# Side-chain requirements of a minibinder against an Rrf2 family regulator

The site considered here, on an Rrf2 family transcriptional regulator from Actinomycetota, posed a problem of mixed chemistry. Its helices and loops presented basic, acidic and neutral polar groups alongside a few aromatic and aliphatic side chains. Covering such a surface strips water from polar atoms, a cost that a binder must repay through the contacts it forms.

Target sequence: MRIPTKARYGLRALVDLAGHDGSGRPVLLKDIAARQDLSERYLEQIFSGLRRAGLVRSVRGAKGGFLLARPPAEISLLEVVEGCIGNLKMVQCLENDSSCNKTAKCATYVIWKELTAVMEDYLRDKTLASLAEVQEELDADNLTYYI

Starting sequence of the 94-residue minibinder: GLPSLYKQLKKQGQSEEDIVRELAYEAYAENGGKPNPKLGKALDIIKSPKTVEKAIKDFKKELKNADKSRKKLRQFLKDMIKDLEEHLKKLKKQ

Predicted starting complex, target first:
């Protein structure tokens, strides 16, 4: 199983935004794209979903100017992933209940449902702030390593 | 994989152009940032030359505007344009 690239890039972009949002000035998508080595056009698609999810807000002028809509400590990683890709269901029958009138008969459905819930709970308990702190620690360690 | 991603994005109401873009980014990410033979198969679902032409125009515009120092991005865009142009030729011969 792979986490979709859209979710992975969305998380990286929001960690970048959180690290540059301290001045209260909007951050341009082109700057995030350059720092993260990503396509700005693809980030536009990702941020459209994040805006609809209430995680970022755009600021007048350039389409690429964004701020976090809430403090990073109040944004769960689950919200970010779902804002990027909709849901984290491991199998199609978890995405809509109409596909599975056989849920009472399907033991494997129970396993996928339970694994999905574990992943969702883990991401729900982590915040964008905690992930940004991890990134800052990694950046500091790399600088020390290159003496 | 990529065919199921197309169906998911279509259900979400995304435009065909945005679907082409997302399929291309996902296919290249699956292949370490290199052209992915699976992209061509996924594109077989897209039968409209007009949709493919629009995507090509958008990628060419992005390439034209991309900073020349962004060598990986520029190569990625060149490769995607090439793959889409090959698909367009295939559609026009049918």
């Amino acid at each position: 199983m792979r986490i979709p690239t859209k979710a992975r890039y969305g998380l990286r972009a929001l960690v970048d935004l959180a690290g540059h949002d301290g001045s209260g000035r909007p951050v341009l998508l082109k700057d995030i794209a350059a720092r993260q080595d990503l396509s700005e056009r693809y980030l536009e698609q990702i941020f459209s979903g994040l805006r609809r999810a209430g995680l970022v807000r755009s600021v007048r002028g350039a389409k690429g100017g964004f701020l976090l809509a809430r403090p990073p400590a109040e944004i769960s990683l689950l919200e970010v992933v779902e804002g990027c890709i909709g849901n984290l269901k491991m199998v199609q029958c978890l995405e809509n209940d109409s596909s599975c009138n056989k849920t009472a008969k399907c033991a494997t459905y129970v396993i996928w449902k339970e694994l999905t819930a574990v992943m969702e709970d883990y991401l729900r308990d982590k915040t964008l702030a905690s992930l940004a702190e991890v990134q800052e620690e990694l950046d500091a360690d790399n600088l020390t390593y290159y003496i | 994989g990529l065919p199921s991603l197309y169906k998911q994005l279509k259900k979400q109401g995304q435009s065909e152009e945005d679907i082409v873009r997302e399929l291309a980014y996902e296919a290249y990410a699956e292949n370490g940032g290199k052209p992915n033979p699976k992209l061509g198969k996924a594109l077989d679902i897209i039968k409209s030359p007009k949709t493919v032409e629009k995507a090509i125009k958008d990628f060419k515009k992005e390439l034209k505007n991309a900073d020349k120092s962004r060598k990986k991005l520029r190569q990625f865009l060149k490769d995607m344009i090439k793959d889409l142009e090959e698909h367009l030729k295939k559609l026009k011969k049918q």

All structures, and the effects of all sequence changes, were computed rather than measured. Each mutant was made from the best design so far, termed the incumbent, and compared with it.

1. The Leu9Tyr and Glu22Asp mutant was predicted to bind better than the start and became the incumbent. In the binder's first helix, Leu9 had made no steady contact, whereas Tyr9 lay against target Ile85. In the second helix, Asp22 kept the packing and salt bridge that Glu22 had made with target Lys6, and exchanged packing against target Tyr42 for hydrogen bonds to Tyr42 and Gln45. Binder Leu5 and Glu26 also gained contact with target Pro4. Either the larger ring or the shorter acid may have helped, but neither was tested alone.

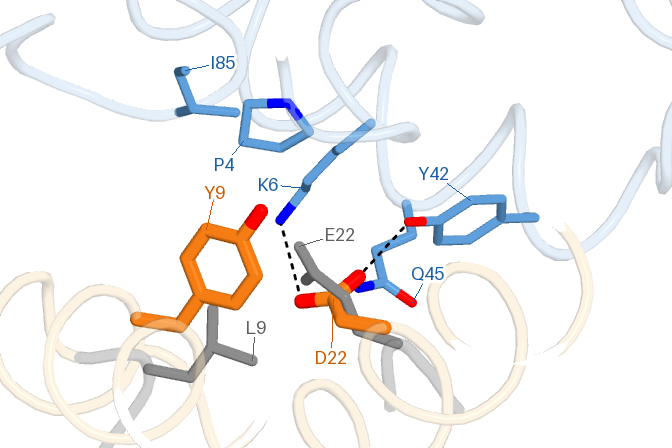
Leu9Tyr and Glu22Asp with target Pro4, Lys6, Tyr42, Gln45 and Ile85, showing old side chains in gray, new ones in orange and target residues in blue. Dashes in these pictures mark polar contacts in a single prediction; the text follows the consensus of the predictions, so the two can differ.

2. Arg70Asp, in a binder loop, strongly disfavored predicted binding and was rejected. Arg70 had formed a salt bridge with target Asp37 and hydrogen bonds to the backbone of target Ala33 and Leu38. The mutant could not be placed reliably, so its contacts were unknown. A short carboxylate would presumably repel Asp37 and could not donate hydrogen bonds to backbone carbonyls.

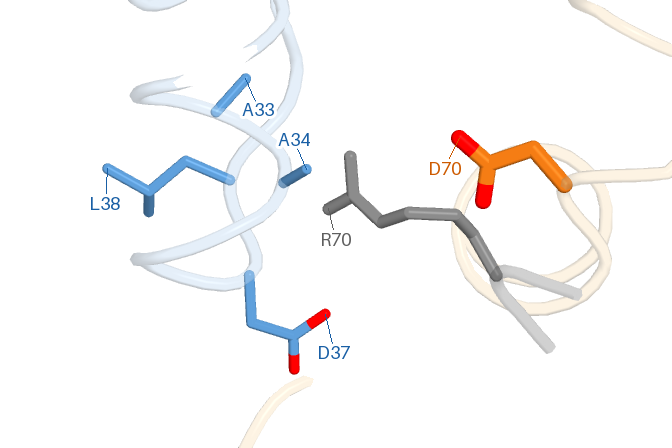
Arg70Asp with target Ala33, Ala34, Asp37 and Leu38.

3. Computationally, the binder carrying Leu73Val bound less well than the incumbent and was set aside. Leu73, in the fifth helix, had rested against target Ser39, while valine only grazed target Asp37. Both side chains are nonpolar, so the loss probably reflected valine's shorter reach.

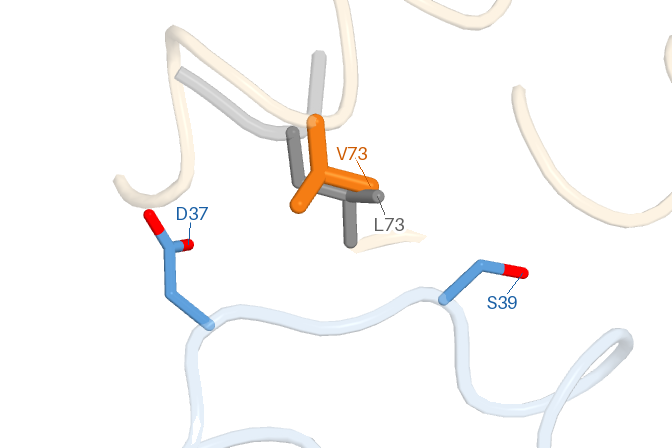
Leu73Val with target Asp37 and Ser39.

4. According to the prediction, Tyr9Phe with Asp18Gln likely diminished binding, and neither was retained. Binder Tyr9 had packed against target Ile85, but phenylalanine merely brushed target Lys6. In the second helix, Asp18 had met target Gln45 through packing and a backbone hydrogen bond, which gave way to a marginal contact. Binder Arg21 and Asp22 also lost their hydrogen bonds to Gln45, and Asp22 its packing against Lys6. The effects of removing a hydroxyl and a negative charge could not be separated.

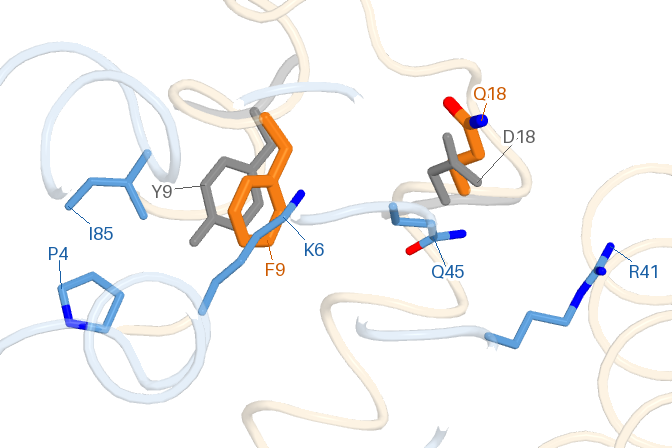
Tyr9Phe and Asp18Gln with target Pro4, Lys6, Arg41, Gln45 and Ile85.

5. The Glu26Asp mutant was predicted to bind far worse and was dropped. From the second helix, Glu26 had formed a salt bridge with target Arg2, packed against target Pro4 and Thr5, and hydrogen-bonded to both the backbone and side chain of Thr5. Aspartate made only glancing contact with target Thr5, Lys6 and Tyr42. Binder Tyr9 also left target Ile85, and binder Asp18 lost its backbone hydrogen bond. Since charge was conserved, the extra methylene of glutamate appeared necessary to deliver the carboxylate to its partners.

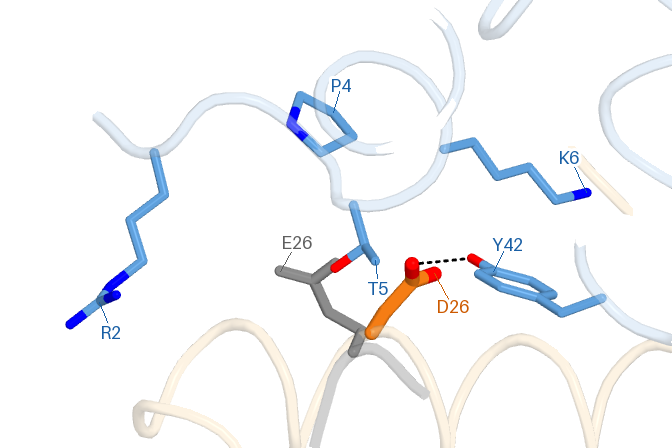
Glu26Asp with target Arg2, Pro4, Thr5, Lys6 and Tyr42.

6. Lys11Gln, in the first helix, had a roughly neutral influence on predicted binding, and the incumbent stood. Lys11 had formed a salt bridge with target Glu95, whereas glutamine found no lasting partner. The ion pair apparently contributed little, as is common when water competes effectively for both charges.

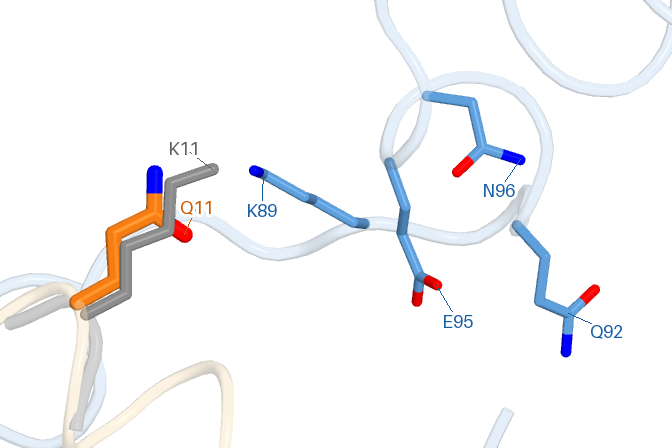
Lys11Gln with target Lys89, Gln92, Glu95 and Asn96.

7. In the computed comparison, the binder carrying Gln12Glu bound far less well than the incumbent and was discarded. Gln12, in the first helix, had hydrogen-bonded to the backbone of target Ile85. Glutamate scarcely reached target Ile85 and Gly86, and the salt bridge between binder Glu26 and target Arg2 disappeared. The two side chains are similar in size, but only the amide can donate a hydrogen bond to a carbonyl, which may explain the difference.

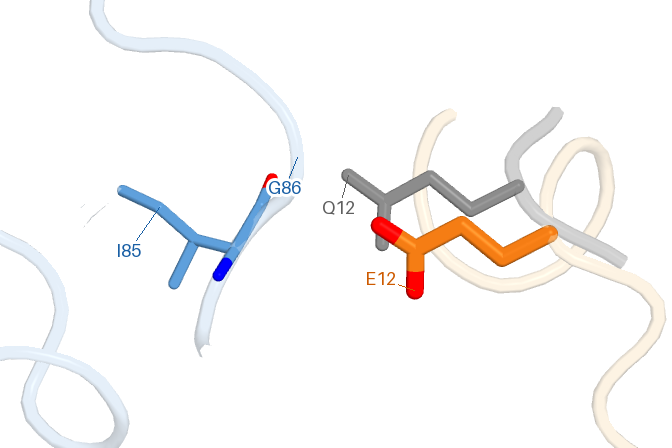
Gln12Glu with target Ile85 and Gly86.

8. The modelling indicated that Asp22Tyr likely weakened binding greatly, so aspartate was kept. Tyrosine packed against target Lys6, Tyr42 and Gln45 and still hydrogen-bonded to Gln45, but lacked the salt bridge to Lys6 and the hydrogen bond to Tyr42. Elsewhere, binder Tyr9 lost its packing on target Ile85, binder Gln14 its hydrogen bond to Lys6, and binder Asp18 its backbone hydrogen bond. The ring seemingly could not compensate for the lost charge and may have displaced its neighbors.

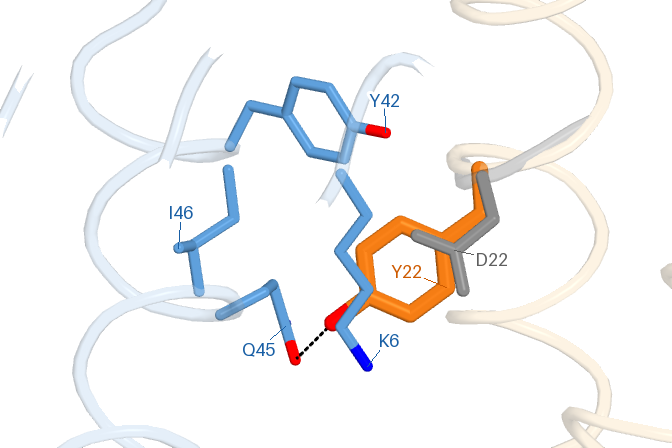
Asp22Tyr with target Lys6, Tyr42, Gln45 and Ile46.

9. The Arg21His mutant was expected to bind worse and was not kept. Arg21, in the second helix, had hydrogen-bonded to target Gln45 while lying near the like charge of target Arg41. Histidine packed against Arg41 without that bond, and binder Arg70 lost its bond to the backbone of target Ala33. Any relief of repulsion was apparently outweighed by the loss of arginine's reach.

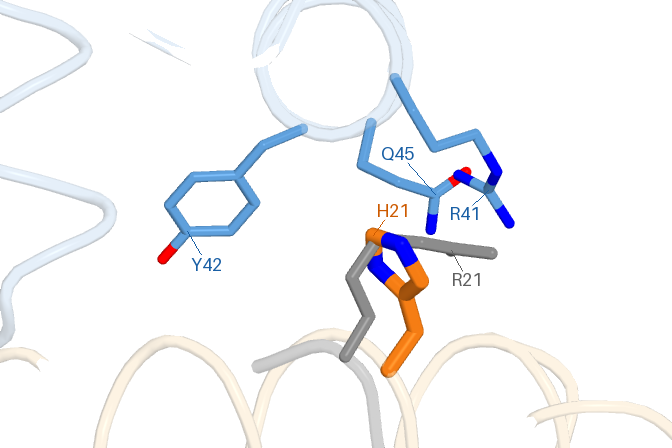
Arg21His with target Arg41, Tyr42 and Gln45.

10. Asp18Ser and Glu62Tyr together strongly disfavored predicted binding and were rejected. Asp18 had engaged target Gln45, while Glu62, in the fourth helix, had hydrogen-bonded to target Ser39 and lain against target Arg41. No dependable arrangement of the mutant complex emerged. Removing two acids near a basic residue may have been costly, but neither replacement could be blamed individually.

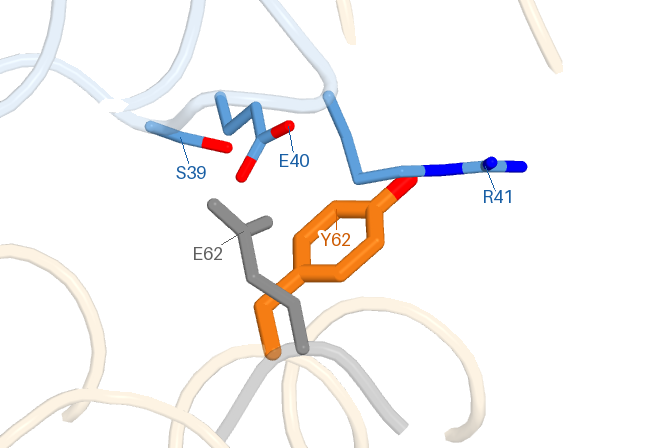
Glu62Tyr with target Ser39, Glu40 and Arg41.

11. Computationally, the binder carrying Asp18Val compared unfavorably with the incumbent, which remained in place. The packing and backbone hydrogen bond to target Gln45 dwindled to a faint touch. Binder Tyr9 also lost its packing on target Ile85, and binder Gln14 its bond to target Lys6. A nonpolar, beta-branched side chain probably suited this polar, helical position poorly.

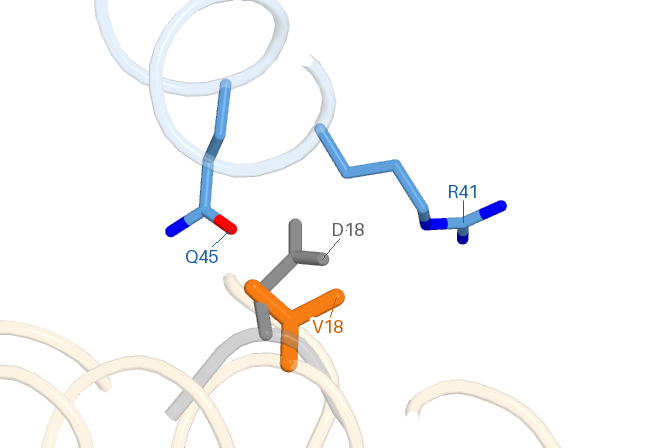
Asp18Val with target Arg41 and Gln45.

12. By prediction, Glu26Tyr with Glu62Gln likely reduced binding severely, and the pair was discarded. Glu26 had engaged target Arg2, Pro4 and Thr5, and Glu62 target Ser39 and Arg41, but the mutant's placement was too uncertain to assign new contacts. The earlier sensitivity of position 26 made the tyrosine a plausible cause, although the glutamine may have contributed.

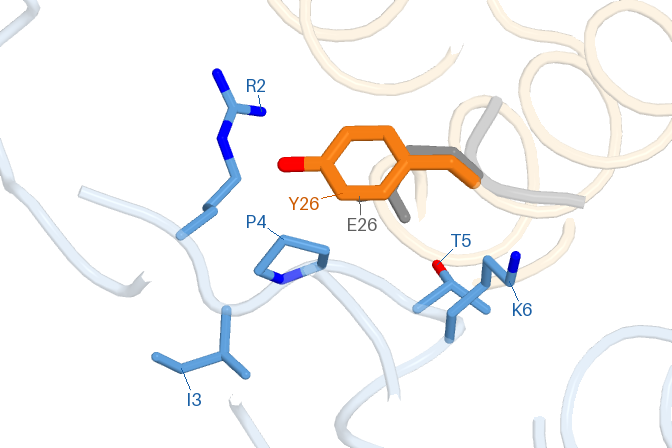
Glu26Tyr with target Arg2, Ile3, Pro4, Thr5 and Lys6.

13. The Asp18Glu mutant was predicted to bind better and became the incumbent. Glutamate reproduced the packing and backbone hydrogen bond to target Gln45, so its own contacts did not explain the gain. New packing appeared elsewhere, between binder Arg21 and target Gln45 and between binder Arg70 and target Asp37. Glutamate preserves the charge and favors helices more than aspartate does, which may have helped to seat the second helix.

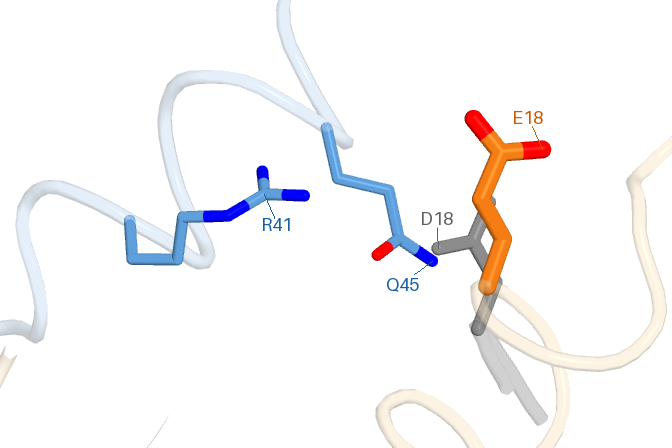
Asp18Glu with target Arg41 and Gln45.

14. Asp58Tyr, in the fourth helix, was highly unfavorable to predicted binding and was not adopted. Asp58 had packed against target Arg41 and formed a salt bridge with it. The mutant gave no trustworthy binding geometry, leaving the lost ion pair and the added bulk as possible explanations.

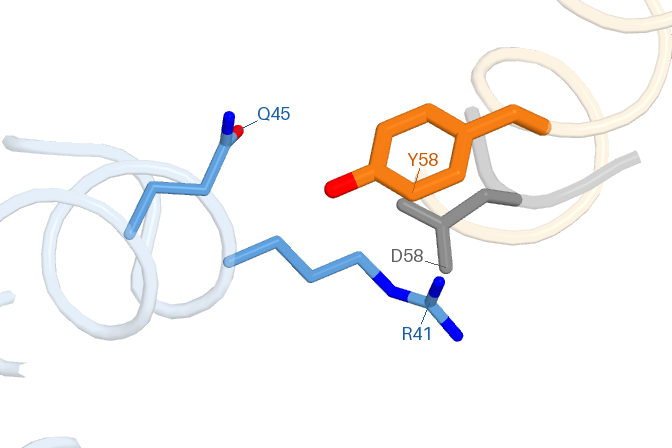
Asp58Tyr with target Arg41 and Gln45.

15. Computationally, the binder carrying Ala29Glu bound more favorably than the incumbent and succeeded it. Ala29, in the second helix, had contacted only target Thr5. Glutamate kept that contact and added packing and a hydrogen bond with target Tyr9. Binder Tyr25 gave up its packing and hydrogen bond with target Ser39 and also met target Tyr9, while binder Arg21 traded its bond to target Gln45 for packing against target Tyr42. Engaging the additional tyrosine probably outweighed these losses.

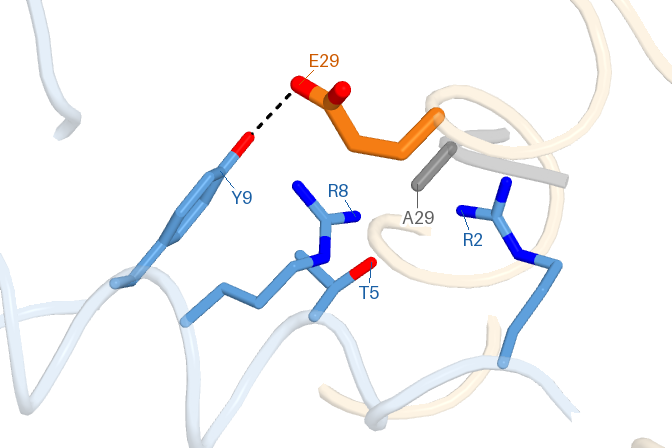
Ala29Glu with target Arg2, Thr5, Arg8 and Tyr9.

The best design overall carried Leu9Tyr, Asp18Glu, Glu22Asp and Ala29Glu. It was predicted to bind far better than the start, and its interface was modelled with confidence.

Final sequence: GLPSLYKQYKKQGQSEEEIVRDLAYEAYEENGGKPNPKLGKALDIIKSPKTVEKAIKDFKKELKNADKSRKKLRQFLKDMIKDLEEHLKKLKKQ

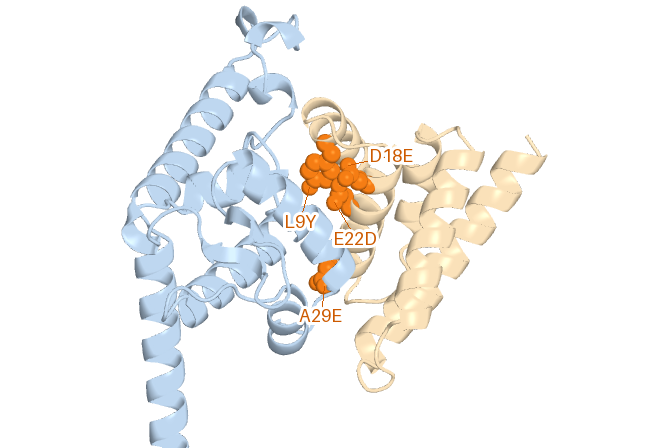
The whole final complex, with the target in pale blue, the binder in pale orange and side chains that differ from the start as orange spheres.

Taken together, the predictions favored a second helix bearing acids of suitable length: Glu18 beside target Gln45, Asp22 at target Lys6, Tyr42 and Gln45, Glu26 at target Thr5, and Glu29 at target Tyr9. Around this core they favored an acid at binder position 58 facing target Arg41, hydrogen-bond donors to the target backbone at Gln12 and Arg70, and the reach of Arg21 and Leu73. Binder Tyr9, against target Ile85, and Glu62, against target Ser39, belonged to the preferred design but were varied only in combination, while the charge of binder Lys11 appeared dispensable. The predictions argued against shortening Glu26 or Leu73, placing acids at positions 12 or 70, putting valine at position 18, and exchanging interface carboxylates for bulky tyrosines.